Target, a bacterial N-acetyltransferase: MSDETVRNNPAKGRFELEIDGSLALAEYVLSDGVMVFTHTESPPALQGRGAASRLIHGALLQARDQGLKVRATCSFVVAYLKRHPEFADIEG

Starting design, a 66-residue minibinder: DRDILNEDFLEEMFADFRRLMRRRGIRSREGRRAAMERYINFFADMVDLDDEERNRLRRFFRRLLS

Here is the predicted structure of the unmutated complex.
């Protein structure tokens, strides 16, 4: 049974979402209270299932809960943030 | 403002895609088209693009790949 919860893996600097043995991930660098998203990956098996959106949404909620500000250098996460103004309060 | 598919973004996104193809050694016409579709689908899934937005993105990429 896969764990469909977005999990922070701080040892690897990434958030993870595993569905049916396939892993989607969002990598970050954390410095001075700012989490910078640098890379995202989602295997083809997870396309069309909302996995990438769930991963980033969950990651942003956890960053907010920790009182962090977020930035992105990955064009995909940049676009996600522009599309989701509900996270504007944590963009730093 | 709310249009994430503005020209500056699309150009930067395509530049990232070109770097990916180069790094992966993808050179054939069929390989480039397949990689483009996978890249677009991943982005669309991440930001929840509707069909019109997806078609705009595909048209932009196809023009630059030609």

The site comprised the target's helical stretch from S75 to R83, a second helix bearing A52, strand residues H39 and E41, and the segment from S42 to G50. Below, residues belong to the binder unless assigned to the target. All structures and binding outcomes were computed, and none was tested experimentally.

The first candidate combined F9V and E53D. F9, in helix 1, lay against target S75 and A79, and E53, in helix 3, formed a salt bridge with target R83. Predicted binding was greatly diminished. No reliable complex emerged; both side chains were shortened, and either may have fallen short of its partners.

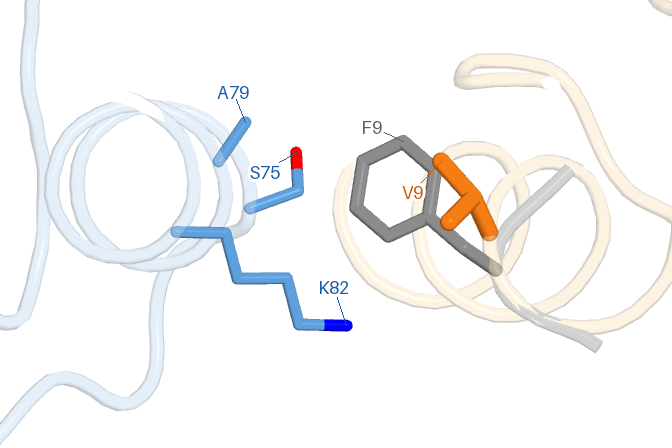
F9V near target S75, A79 and K82, with the old side chain gray, the new one orange and target residues blue. The close-ups each come from a single predicted structure, whose polar contacts are dashed; the description keeps to bonds found in a majority of the models.

R2M altered a loop residue without lasting target contact, while F43H altered a helix 2 ring resting on target F76 and A79. With both installed, the design was predicted to be a far inferior binder. Its placement was uncertain, perhaps because polar histidine suited that nonpolar patch poorly.

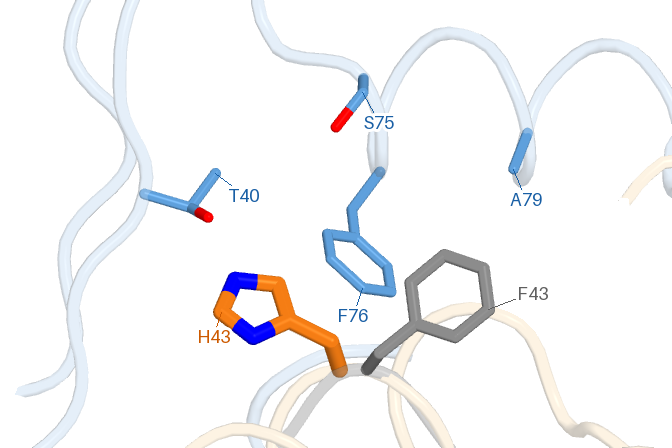
F43H near target T40, S75, F76 and A79.

R2N was paired with V47L, at a helix 2 valine touching target A79 and Y80. Versus the running best, this candidate was predicted to bind better, and both replacements were carried forward. N2 stayed clear of the target, whereas L47 met target A79 and R83 and hydrogen-bonded to the latter through the backbone. Leucine's longer reach was the likelier cause, though it was not isolated.

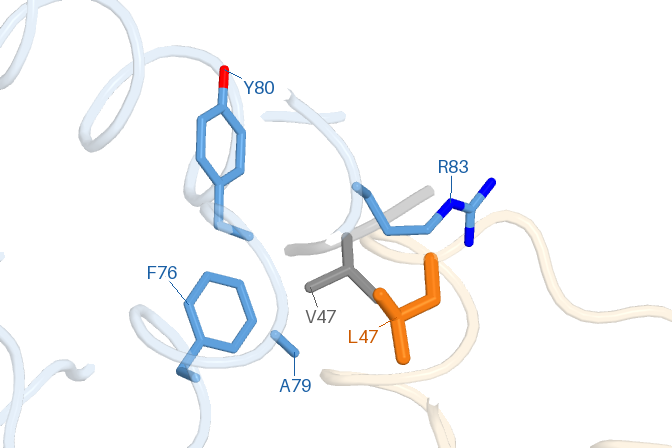
V47L near target F76, A79, Y80 and R83.

F42I replaced a helix 2 ring contacting target S42, A52 and F76. It hindered predicted binding. Isoleucine kept target S42 and F76 but lost A52, apparently giving up nonpolar surface without offering a hydrogen bond in return.

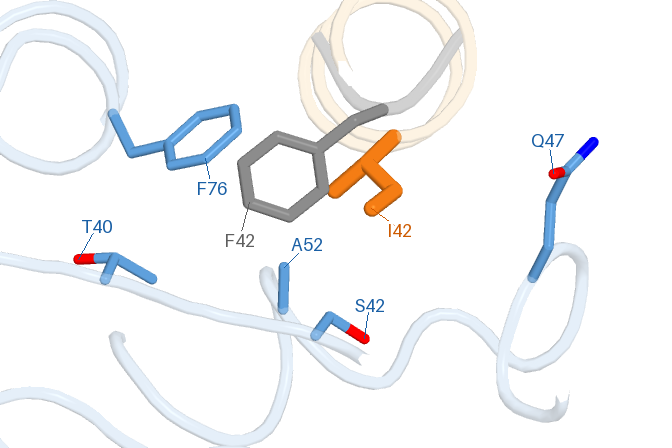
F42I near target S42, A52 and F76.

D16Q and R23K both lay in helix 1, where D16 hydrogen-bonded to the side chain and backbone of target S75 and R23 grazed target H39 and E41. Modelled binding was sharply diminished. The binder found no dependable position, possibly because longer, neutral glutamine could not reproduce the aspartate's bonds.

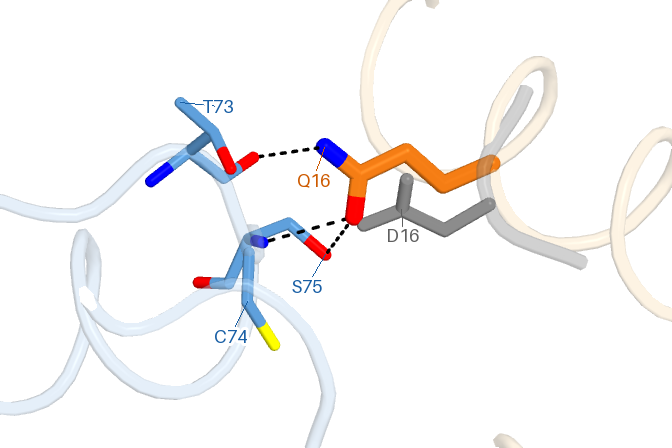
D16Q near target T73, C74 and S75.

I4V shortened a loop residue touching target A79 and K82, and R24A removed a helix 1 arginine paired with target E41. Together they gave a much inferior binder in the prediction. V4 kept its neighbors and added target R83, but A24 made no stable contact. The lost salt bridge was a plausible cause, although the valine could have contributed.

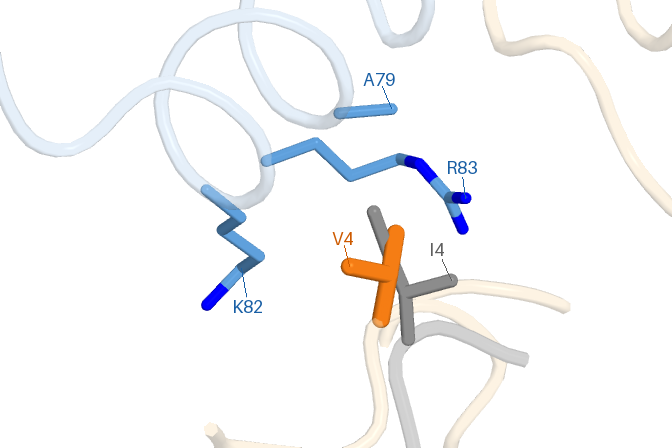
I4V near target A79, K82 and R83.

M13I and R23Y changed helix 1 residues that only brushed the target, at S75 and at H39 and E41, respectively. Versus the running best, the pair was predicted to bind far worse. No credible arrangement was obtained, which such faint original contacts did not explain.

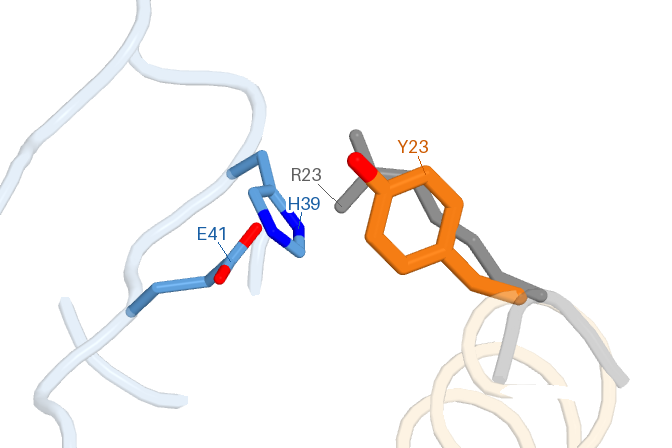
R23Y laid onto the earlier design's pose, near target H39 and E41.

L47Y replaced the leucine seated against target A79 and R83. It severely hindered predicted binding. The complex was poorly defined, suggesting that a rigid phenol ring did not fit where leucine had.

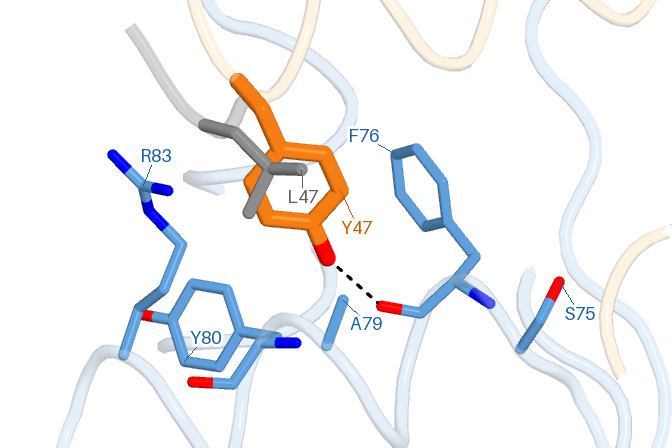
L47Y near target F76, A79, Y80 and R83.

L47Y was then examined with R23A, changing both that leucine and the arginine skirting target H39 and E41. Computed binding was again greatly diminished, with no settled pose. Because L47Y alone had done the same, little could be learned about R23A.

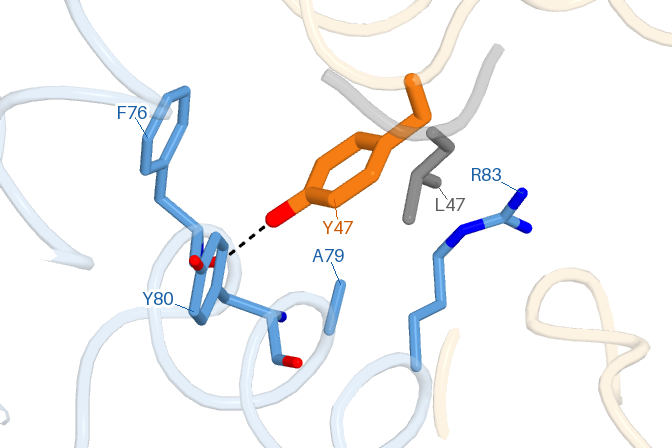
L47Y near target F76, A79, Y80 and R83.

I4Y put an aromatic ring in place of the isoleucine beside target A79 and K82. With it installed, the design was expected to be a far inferior binder. Tyrosine touched target K82 and hydrogen-bonded to target R83, but left A79. The new, probably exposed bond may not have repaid the lost nonpolar fit.

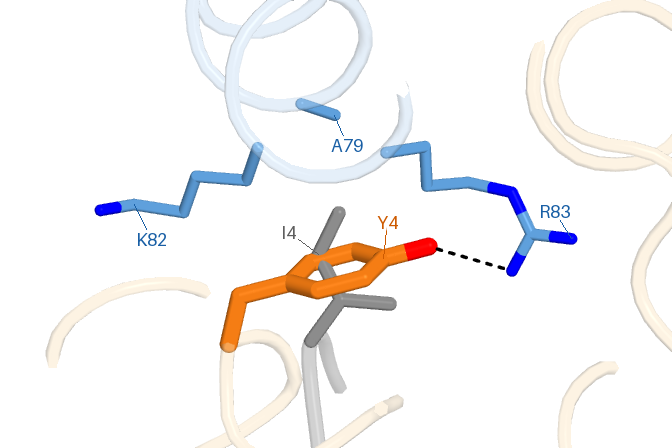
I4Y near target A79, K82 and R83.

D16A removed the carboxylate bonded to target S75. Versus the running best, it was predicted to bind far worse. No trustworthy complex formed. Alanine's side chain cannot accept hydrogen bonds, and this single replacement supported a role for D16 as a polar anchor.

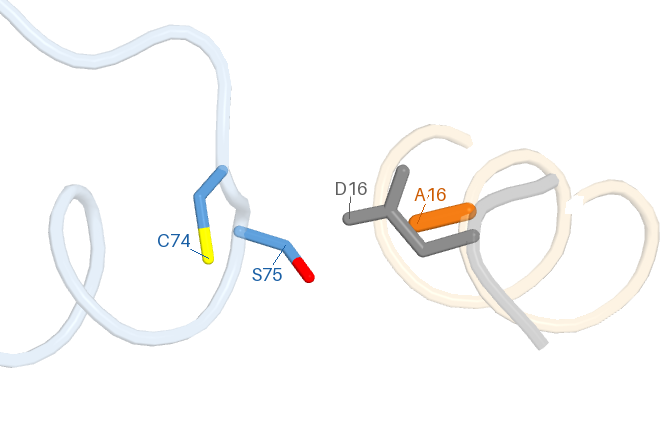
D16A near target C74 and S75.

F9M and F42L replaced two rings, the first on target S75 and A79, the second on target S42, A52 and F76. The combination strongly hindered modelled binding. The binder could not be placed with confidence; losing two broad surfaces at once may have loosened the interface.

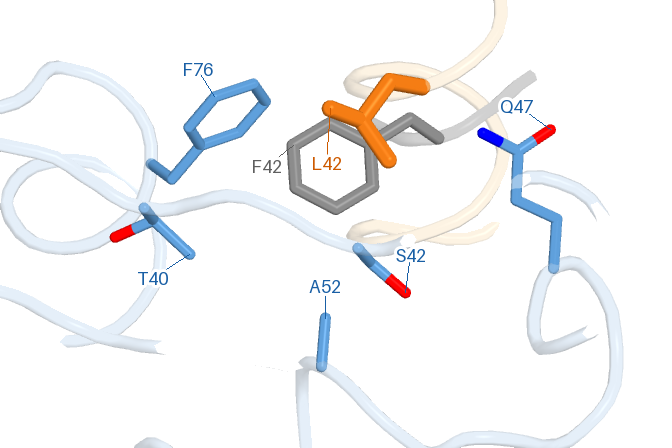
F42L near target S42, A52 and F76.

M13Q placed an amide where methionine lightly touched target S75. Predicted binding was heavily diminished. The pose became uncertain, perhaps because methionine supported the binder's own nonpolar packing.

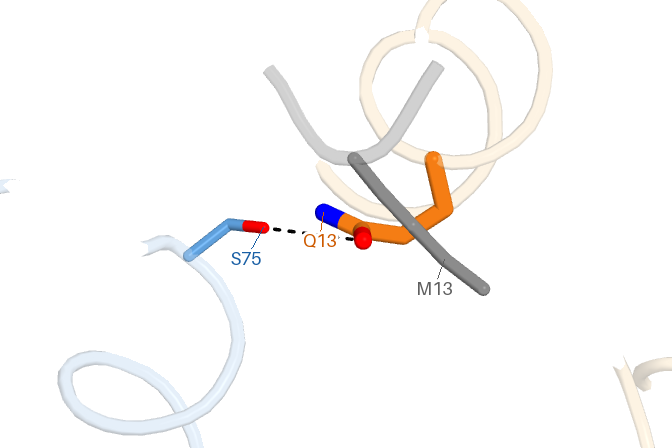
M13Q near target S75.

F9L and F43I substituted aliphatic side chains for rings lying on target S75 and A79, and on target S75 and F76, respectively. The result was a far inferior binder by prediction. No convincing pose remained, hinting that hydrophobicity alone was insufficient at one or both positions.

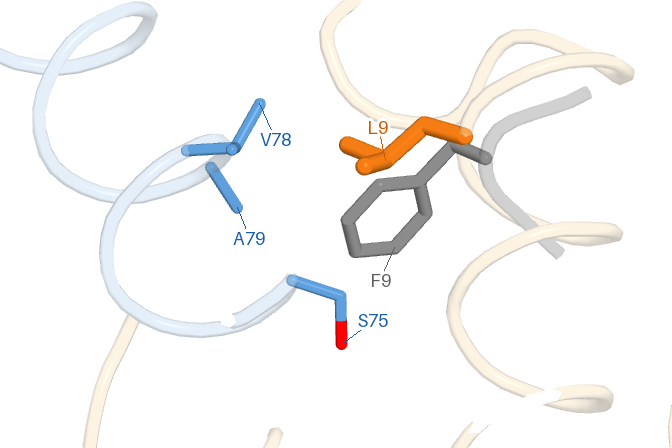
F9L near target S75, V78 and A79.

M13Y enlarged the methionine at the edge of target S75. Versus the running best, it was computed to bind far worse, without a reliable placement. Together with the earlier replacements here, this suggested a need for a flexible, nonpolar side chain.

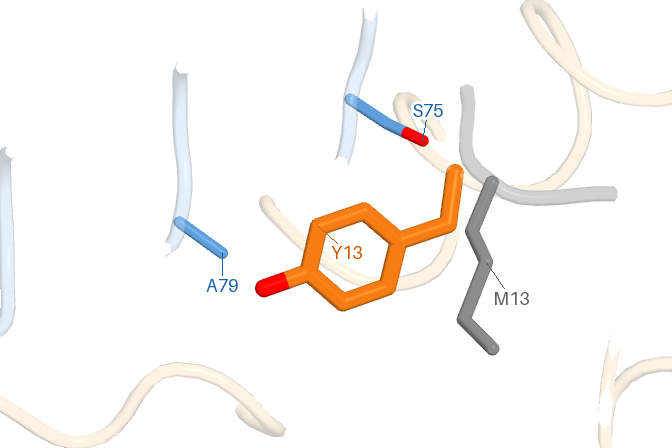
M13Y near target S75 and A79.

R38H replaced a helix 2 arginine resting on target P44. It greatly helped predicted binding and was carried forward. Histidine kept that contact, and D45 gained a hydrogen bond to the backbone of target G48. That bond had also appeared in unfavorable candidates, so the contacts explained little; a compact ring may have sat better against proline.

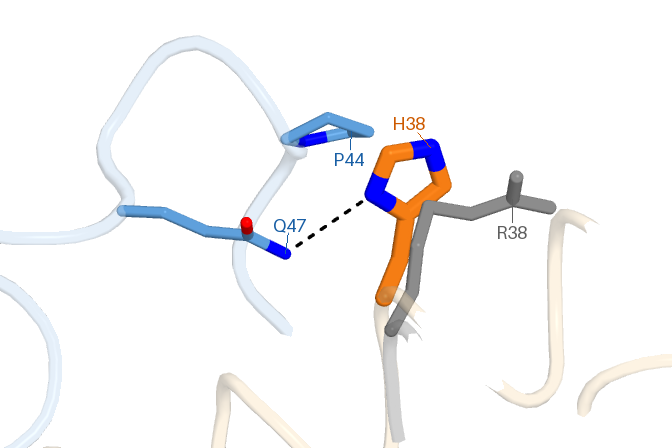
R38H near target P44 and Q47.

L10M and L20Y were examined together in helix 1, where L10 had no persistent target contact and L20 lay against target E41. Predicted binding was diminished. M10 remained off the interface and Y20 still touched target E41, leaving the decline unexplained.

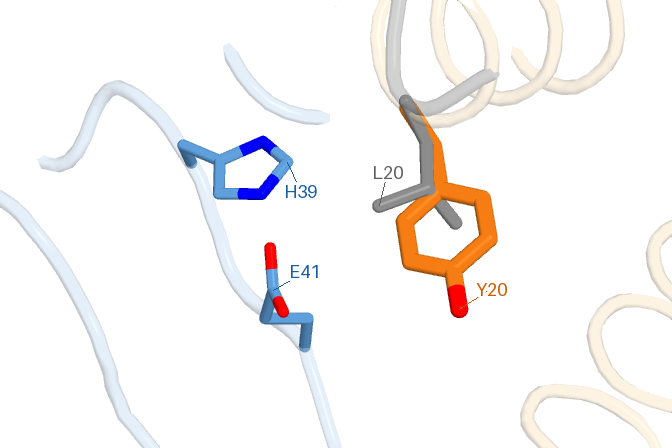
L20Y near target H39 and E41.

F42N and D45E both lay in helix 2. F42 then touched target T40, E41, S42, A52 and F76, and D45 hydrogen-bonded to the backbone of target G48. With both installed, the design was predicted to be a superior binder and became the running best. N42 kept target F76 and bonded to the backbone of target S42, while E45 bonded to the backbone of target G48, R49 and G50. The longer glutamate probably reached more of the loop's amides, and the added polar contacts may have outweighed the lost ring, though neither replacement was tested alone.

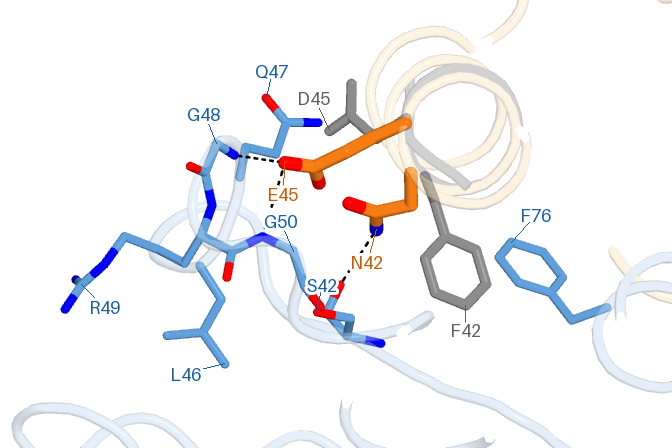
F42N and D45E near target S42, G48, R49, G50 and F76.

E45W and L47Q replaced the glutamate holding target G48 to G50 and the leucine against target A79 and R83. Versus the running best, they were predicted to bind far worse. No secure pose was found. Tryptophan lacked the carboxylate and glutamine added polarity to a nonpolar contact, so either could have been responsible.

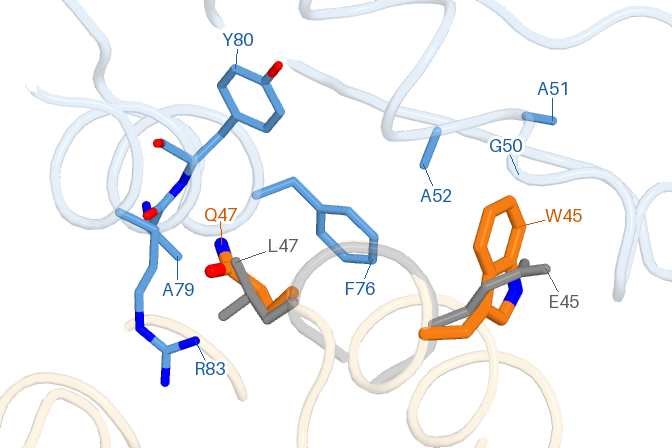
E45W and L47Q laid onto the earlier design's pose, near target G50, A52, A79 and R83.

The best design overall carried R2N, R38H, F42N, D45E and V47L. It had a confidently modelled interface and was predicted to bind far better than the starting design.

Final design: DNDILNEDFLEEMFADFRRLMRRRGIRSREGRRAAMEHYINNFAEMLDLDDEERNRLRRFFRRLLS

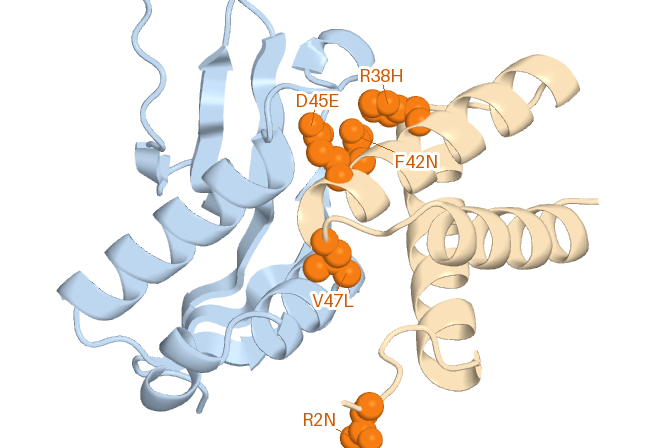
The whole final complex, with the target pale blue, the binder pale orange and side chains differing from the start as orange spheres.

The predictions favored nonpolar coverage of the target helix from S75 to R83, with isoleucine at binder position 4, phenylalanine at 9 and 43, methionine at 13 and leucine at 47; Y39 and M46 also covered target F76. Around this patch, they favored aspartate at 16 for target S75, histidine at 38 near target P44 and Q47, and asparagine at 42 together with glutamate at 45 for the target's loop backbone. Arginines at 23 and 24 paired with target E27 and E41 in the final model, although neither was varied alone.

The predictions disfavored tyrosine at 4, 13 or 47, glutamine at 13, isoleucine at 42 and loss of the carboxylate at 16. On the weaker evidence of paired replacements, they also disfavored giving up phenylalanine at 9 or 43.